# Tuning a Helical Minibinder Against a Bacterial ATP-Binding Protein

The target was an ATP-binding protein from Betaproteobacteria, or possibly one domain of it. Its binding site lay on helices, with a nonpolar patch and charged and polar side chains nearby.

Target sequence: MNPPEFERFQGNAQDRGVLFYYAGAFSPPVIAAAADSLKTRLATEDASGPAKRKLFSTFVEMAQNILHYAADTPAADGSPPAPHGAIAVGREDDPGSTGHYWIVCRNPVDQAYVERLACKLDAVRAMSLEQIKQSYREQLRNAEHARTDTISRGAGLGLLTIARDACAPLEYSFTPTTDPSGRTTLFYVKACI

Starting minibinder, 63 residues: MTKEEARKKHEEILERVRKLKREGTLTAEKQVDYLQRAIRLNEFLDDEDYDKISKQFTAIPKQ

This is the structural model for those sequences.
Amino acid sequence: MNPPEFERFQGNAQDRGVLFYYAGAFSPPVIAAAADSLKTRLATEDASGPAKRKLFSTFVEMAQNILHYAADTPAADGSPPAPHGAIAVGREDDPGSTGHYWIVCRNPVDQAYVERLACKLDAVRAMSLEQIKQSYREQLRNAEHARTDTISRGAGLGLLTIARDACAPLEYSFTPTTDPSGRTTLFYVKACI
Amino acid sequence: MTKEEARKKHEEILERVRKLKREGTLTAEKQVDYLQRAIRLNEFLDDEDYDKISKQFTAIPKQ
Repeated sequence: MNPPEFERFQGNAQDRGVLFYYAGAFSPPVIAAAADSLKTRLATEDASGPAKRKLFSTFVEMAQNILHYAADTPAADGSPPAPHGAIAVGREDDPGSTGHYWIVCRNPVDQAYVERLACKLDAVRAMSLEQIKQSYREQLRNAEHARTDTISRGAGLGLLTIARDACAPLEYSFTPTTDPSGRTTLFYVKACI
Repeated sequence: MTKEEARKKHEEILERVRKLKREGTLTAEKQVDYLQRAIRLNEFLDDEDYDKISKQFTAIPKQ
């Protein structure tokens, strides 16, 4: 990467409205630092308080999803395998969009989970906002009622949080990885906010 | 869940975080998990409550 190449890269990111990008291993310290960085970056945005909160909430849900559900990436140096992925946040410039911001994540997932994950996403995409809110409240009530000191997460509750806050149905896809075994696929999800 | 119930749960989370900070036992894992739980109460909270809890979680004490 020379200076002119970096300037072109930076210009393209700016043209796409990118506000934040992280790619690599996910861990709780990384998530905490990235969340703080995103919050600082959003403080200078001319956006409503609700939009900033929804972006931040969606980031935390996507980051936690990568931490807990991304297929581990083996390390060449003998370090334990770790979950890897990418999250990006940006301004929406599409005049046909109802939202002002986009947030995307991409991570490898075990091929065995693709059908179930797609079914959950399709079910949520078919729900009205009121159905999403009702299902969310029911699942949150059950989770909070059963817990006092335990930090645990229902897998569906994270997806409902993201869908509740999005201004349009979630976009998702699965694409082949470079893994020749075919055991993983790249999962992509986008929320418009 | 009522707005009042959500406020109580939010305050319980904040108090647990404060206690762990005072004891020096707040790990990044616990901080992120409590942040996520608090964020999920947002359906029932106003902007001021949300801002309060998000600031508390992103101000990690030195480990």

Every structure described here, and every gain, loss or lack of change in binding, was estimated by computer rather than measured. Each round made replacements in the working design, the best one up to that point.

## The second helix

The first round changed binder arginine 40 to methionine. Arg40 formed a salt bridge with target Glu61, made a backbone hydrogen bond with target Tyr136 and lay against target Leu157. When it came to predicted binding, this replacement made things worse. No reliable complex emerged. Methionine is long but uncharged, so losing the salt bridge was a plausible cause.

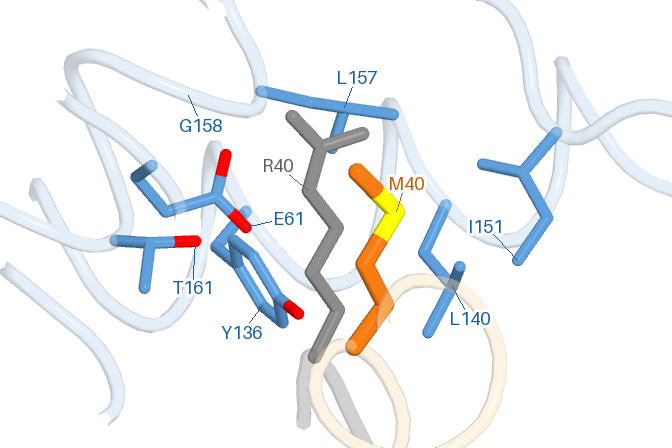
Binder arginine 40 (gray) to methionine (orange), with target residues including Glu61, Tyr136 and Leu157 in blue. Only one of the repeated predictions is pictured each time, with dashes for its possible hydrogen bonds; some don't hold up in repeat predictions, and the text doesn't count them.

The next round changed binder phenylalanine 44, which rested on target Arg137, to tryptophan. What this did to predicted binding was essentially nothing, and Phe44 stayed. The larger ring also reached target Leu140, apparently to little benefit.

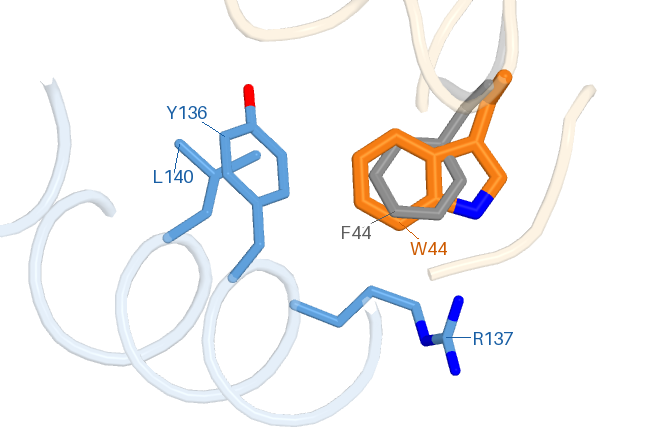
Phenylalanine 44 to tryptophan, beside target Tyr136, Arg137 and Leu140.

The third round changed binder isoleucine 39 to tryptophan, arginine 40 to glutamine and asparagine 42 to threonine. On the target, Ile39 touched Phe56, Ser57 and Val60, Arg40 paired with Glu61, and Asn42 hydrogen-bonded to Ser57. The computed verdict was weaker binding than the working design. The binder could not be placed with confidence. Crowding by tryptophan or the missing charge could have contributed.

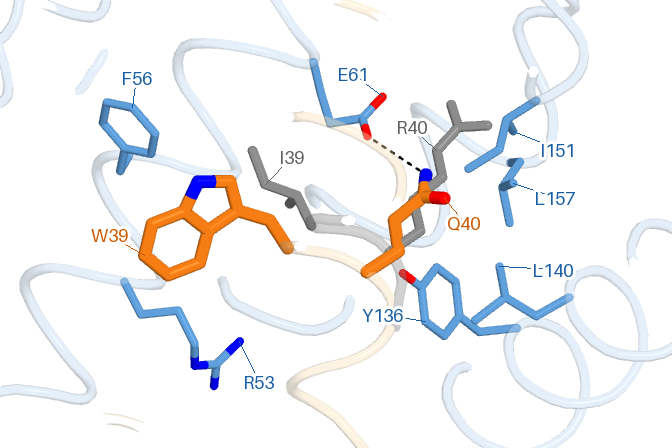
Arginine 40 to glutamine and isoleucine 39 to tryptophan, near target Phe56, Glu61 and Tyr136.

The fourth round changed binder glutamate 29 to arginine, leucine 35 to isoleucine and leucine 41 to lysine. Glu29 touched target Pro28, Leu35 met target Phe56, and Leu41 grazed target Tyr136 and Leu140. With this combination, predicted binding got far worse. No dependable arrangement was found, leaving altered nonpolar packing and added positive charge as unconfirmed explanations.

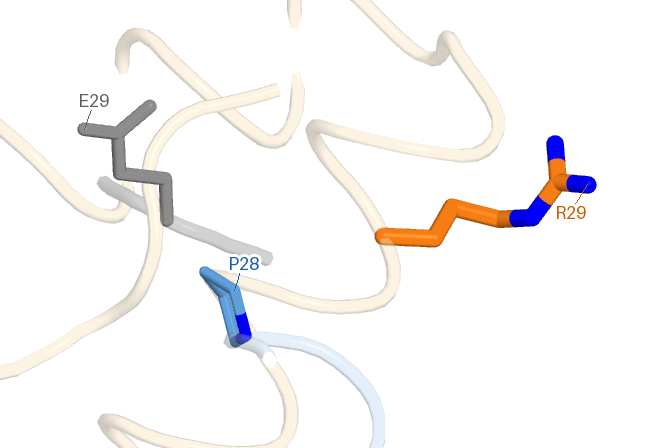
Glutamate 29 to arginine near target Pro28, with the variant laid onto the earlier design's pose.

The fifth round changed binder glutamate 43, which formed salt bridges with target Arg137 and Arg164, to leucine. What the variant did to modelled binding was negligible, and it was set aside. Leu43 lay against target Tyr136 and Arg164, so nonpolar contact may have offset the lost charge pairs.

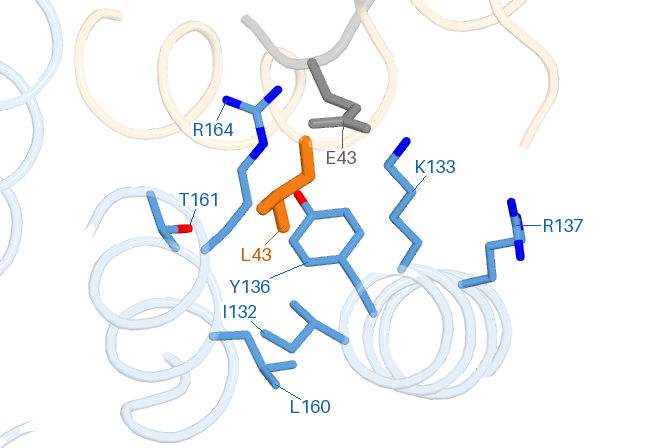
Glutamate 43 to leucine, among target residues including Tyr136, Arg137 and Arg164.

The sixth round changed the same salt-bridging glutamate 43 to glutamine. The prediction was about unchanged, and Glu43 remained. Gln43 touched target Tyr136 and Arg164, while binder Lys9, Asp33 and Ile39 lost contacts with target Glu144, Ile151 and Phe56, respectively. Together, leucine and glutamine suggested that a negative charge was dispensable here.

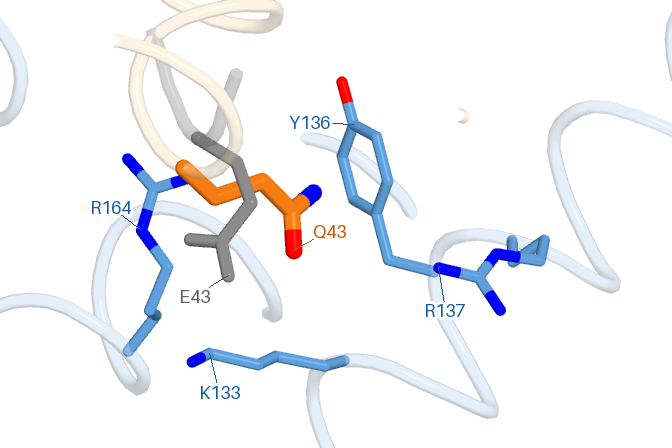
Glutamate 43 to glutamine, beside target Lys133, Tyr136, Arg137 and Arg164.

The seventh round changed binder tyrosine 34, which leaned on target Ile151, to phenylalanine. As for predicted binding, it stayed about where it was, and Tyr34 was retained. Phe34 had no lasting target contact, and binder Asn42 lost its hydrogen bond to target Ser57, suggesting that neither interaction mattered much.

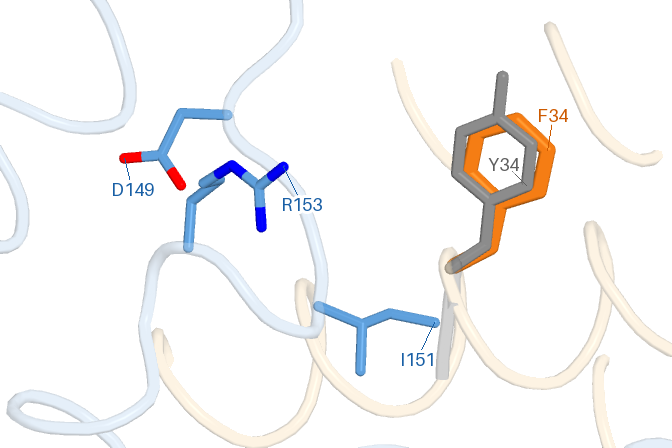
Tyrosine 34 to phenylalanine, near target Asp149, Ile151 and Arg153.

The eighth round changed binder arginine 40 to serine, glutamate 43 to aspartate and phenylalanine 44 to tryptophan. The original residues engaged target Glu61, Tyr136, Arg137, Leu157 and Arg164. What this variant did to predicted binding was reduce it. Its placement was uncertain. Since Trp44 alone had been neutral, the shortened side chains were likelier causes, though their effects could not be separated.

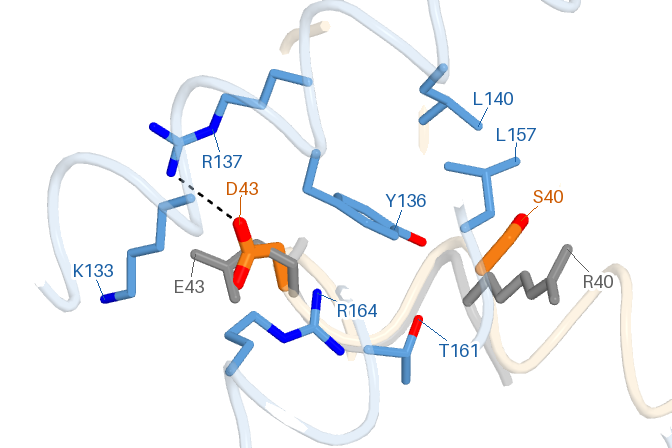
Arginine 40 to serine and glutamate 43 to aspartate, near target Tyr136, Arg137, Leu157 and Arg164.

## The third helix and its neighbours

The ninth round, still on the starting sequence, changed binder proline 61 to valine. Pro61 sat late in the third helix without steady target contact. The computed verdict was far stronger binding, and this became the working design.

Val61 made no steady contact either. Binder Thr58 gained a hydrogen bond to target Lys39, while binder Asp33 and Asn42 lost contacts with target Ile151 and Ser57. These shifts hardly explained so large a gain. Proline lacks the backbone amide hydrogen that helices use for hydrogen bonding, so valine may have steadied the helix end and positioned its neighbours better.

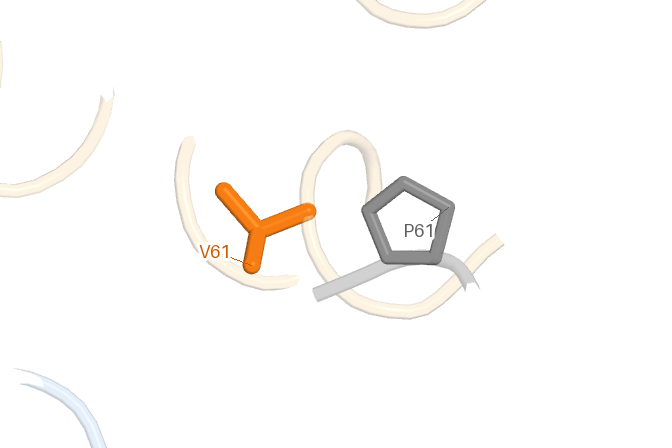
Proline 61 to valine, with the old binder laid onto the new pose and no target residue close enough to draw.

The tenth round changed binder isoleucine 39 to arginine, glutamate 43 to arginine and aspartate 51 to asparagine. Ile39 covered the patch around target Phe56, Glu43 paired with target Arg137 and Arg164, and Asp51, in the third helix, had no regular target partner. When it came to this set, predicted binding got far worse. No trustworthy complex resulted. Arg39 may have buried a charge against nonpolar surface, and Arg43 may have repelled the target's arginines.

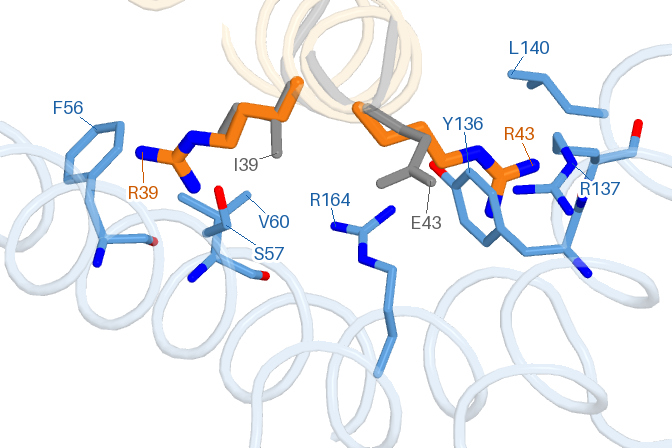
Glutamate 43 and isoleucine 39 to arginine, laid onto the earlier design's pose near target Phe56, Val60, Arg137 and Arg164.

The eleventh round changed binder leucine 20 to alanine, glutamine 36 to valine and glutamate 43 to methionine. Leu20, in the first helix, had no steady target contact, Gln36 hydrogen-bonded to target Glu61 and Gln64, and Glu43 held its salt bridges. The variant's effect on modelled binding was to lower it.

Val36 touched only target Gln64, Met43 met target Lys133, Tyr136 and Arg164, and Ala20 gained no partner. The lost hydrogen bonds of Gln36 were a plausible cost, although alanine might also have loosened the binder's fold.

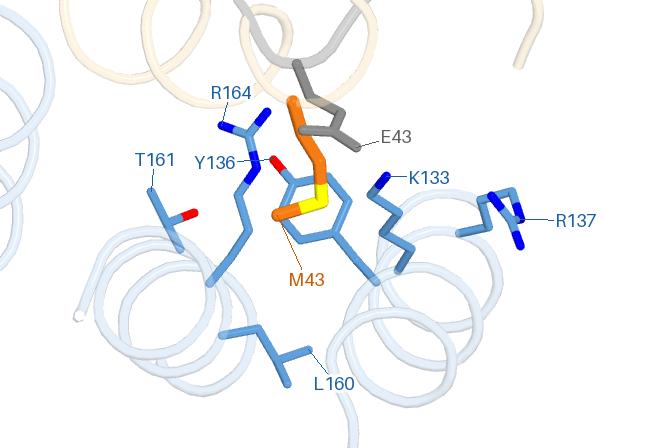
Glutamate 43 to methionine, among target residues including Lys133, Tyr136 and Arg164.

The twelfth round changed binder threonine 58, hydrogen-bonded to target Lys39, to aspartate. The prediction was essentially unchanged binding, so Thr58 stayed. Asp58 formed a salt bridge with that lysine, but binder Ser54 lost its hydrogen bond to it, perhaps an even trade.

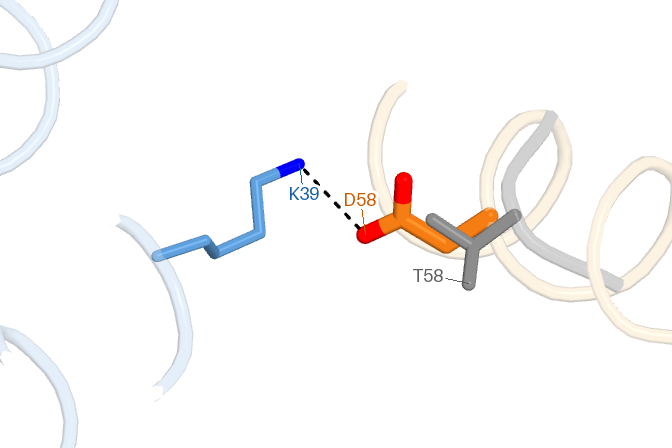
Threonine 58 to aspartate, beside target Lys39.

## The flanks of the interface

The thirteenth round changed binder lysine 9 to arginine, aspartate 33 to asparagine and aspartate 49 to glutamate, one in each helix. Lys9 paired with target Glu144, while neither aspartate steadily touched the target in the working design. With these replacements, predicted binding got better, and all were carried forward.

Arg9 kept the salt bridge and also pressed against target Glu144, which gained contact with binder Met1 and a salt bridge with binder Arg37. Asn33 hydrogen-bonded to target Gln64, and Glu49 found no steady partner. Either cluster of new contacts could have helped, but no single replacement could be credited.

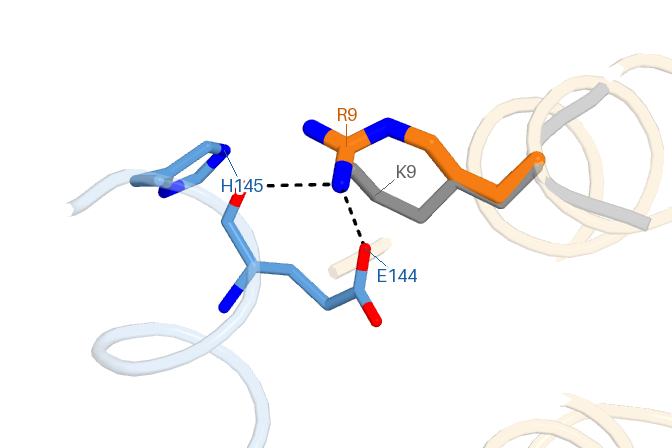
Lysine 9 to arginine, beside target Glu144 and His145.

The fourteenth round changed binder leucine 41 to tyrosine, glutamate 43 to lysine and tyrosine 50 to arginine. Leu41 now touched target Glu144, Glu43 paired with target Arg137 and Arg164, and Tyr50 rested on target Arg53. What this variant did to predicted binding was reduce it sharply. No convincing placement emerged. Repulsion was a reasonable inference, since both new positive charges would have faced target arginines.

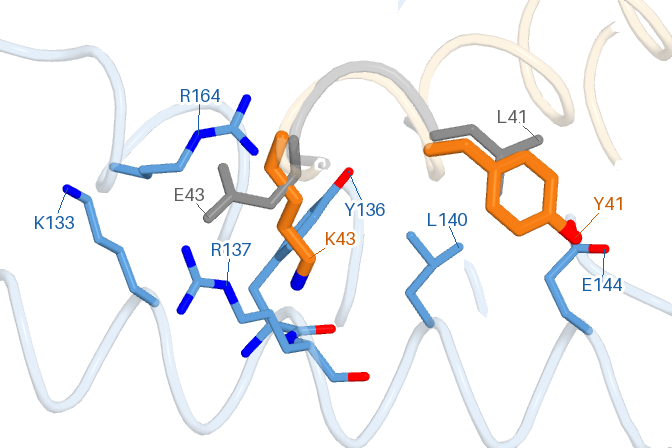
Glutamate 43 to lysine and leucine 41 to tyrosine, laid onto the earlier design's pose near target Arg137, Glu144 and Arg164.

The fifteenth round changed binder glutamine 31, which brushed target Ala32 from the second helix, to histidine. The computed verdict was about the same binding, and Gln31 stayed. His31 was just as peripheral, which probably explained the tolerance, although binder Val32 gained contact with target Pro28.

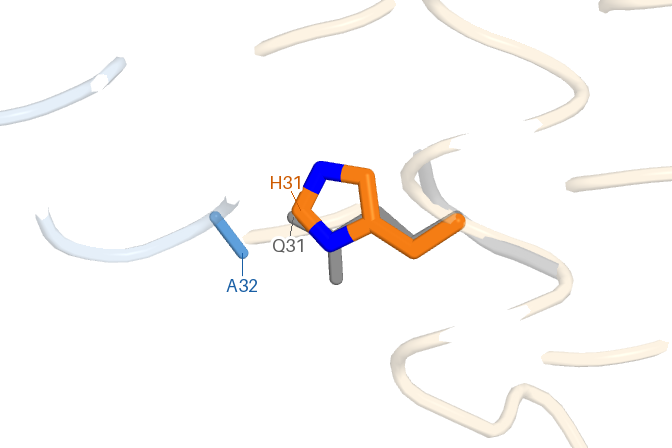
Glutamine 31 to histidine, beside target Ala32.

## The whole interface

The best design carried proline 61 to valine, lysine 9 to arginine, aspartate 33 to asparagine and aspartate 49 to glutamate. It was predicted to bind far better than the start, with a confidently modelled interface.

Final sequence: MTKEEARKRHEEILERVRKLKREGTLTAEKQVNYLQRAIRLNEFLDDEEYDKISKQFTAIVKQ

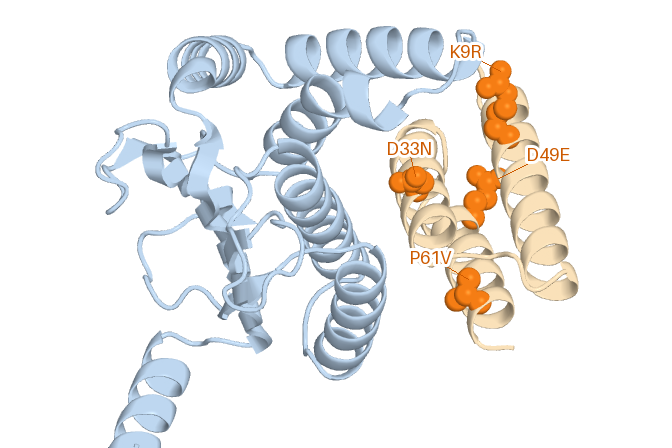
The final complex, with the target pale blue, the binder pale orange and side chains that differ from the start as orange spheres.

The predictions favored a binder whose second helix set nonpolar Val32, Leu35 and Ile39 against target Ile31, Phe56 and Val60, with hydrogen-bonding Gln36 and positive Arg40 facing target Glu61. Of these, only Arg40 was tested alone. They also favored valine over proline at binder position 61 and, within a combined change, Arg9 beside target Glu144 and Asn33 beside target Gln64.

Binder position 43 accepted glutamate, glutamine or leucine, while a larger ring at 44 or a salt bridge at 58 brought no expected gain. The predictions argued against removing Arg40 and, less certainly because the replacements came in groups, against losing the amide at 36, putting bulk or charge at 39, or pointing positive side chains from 43 and 50 toward the target's arginines.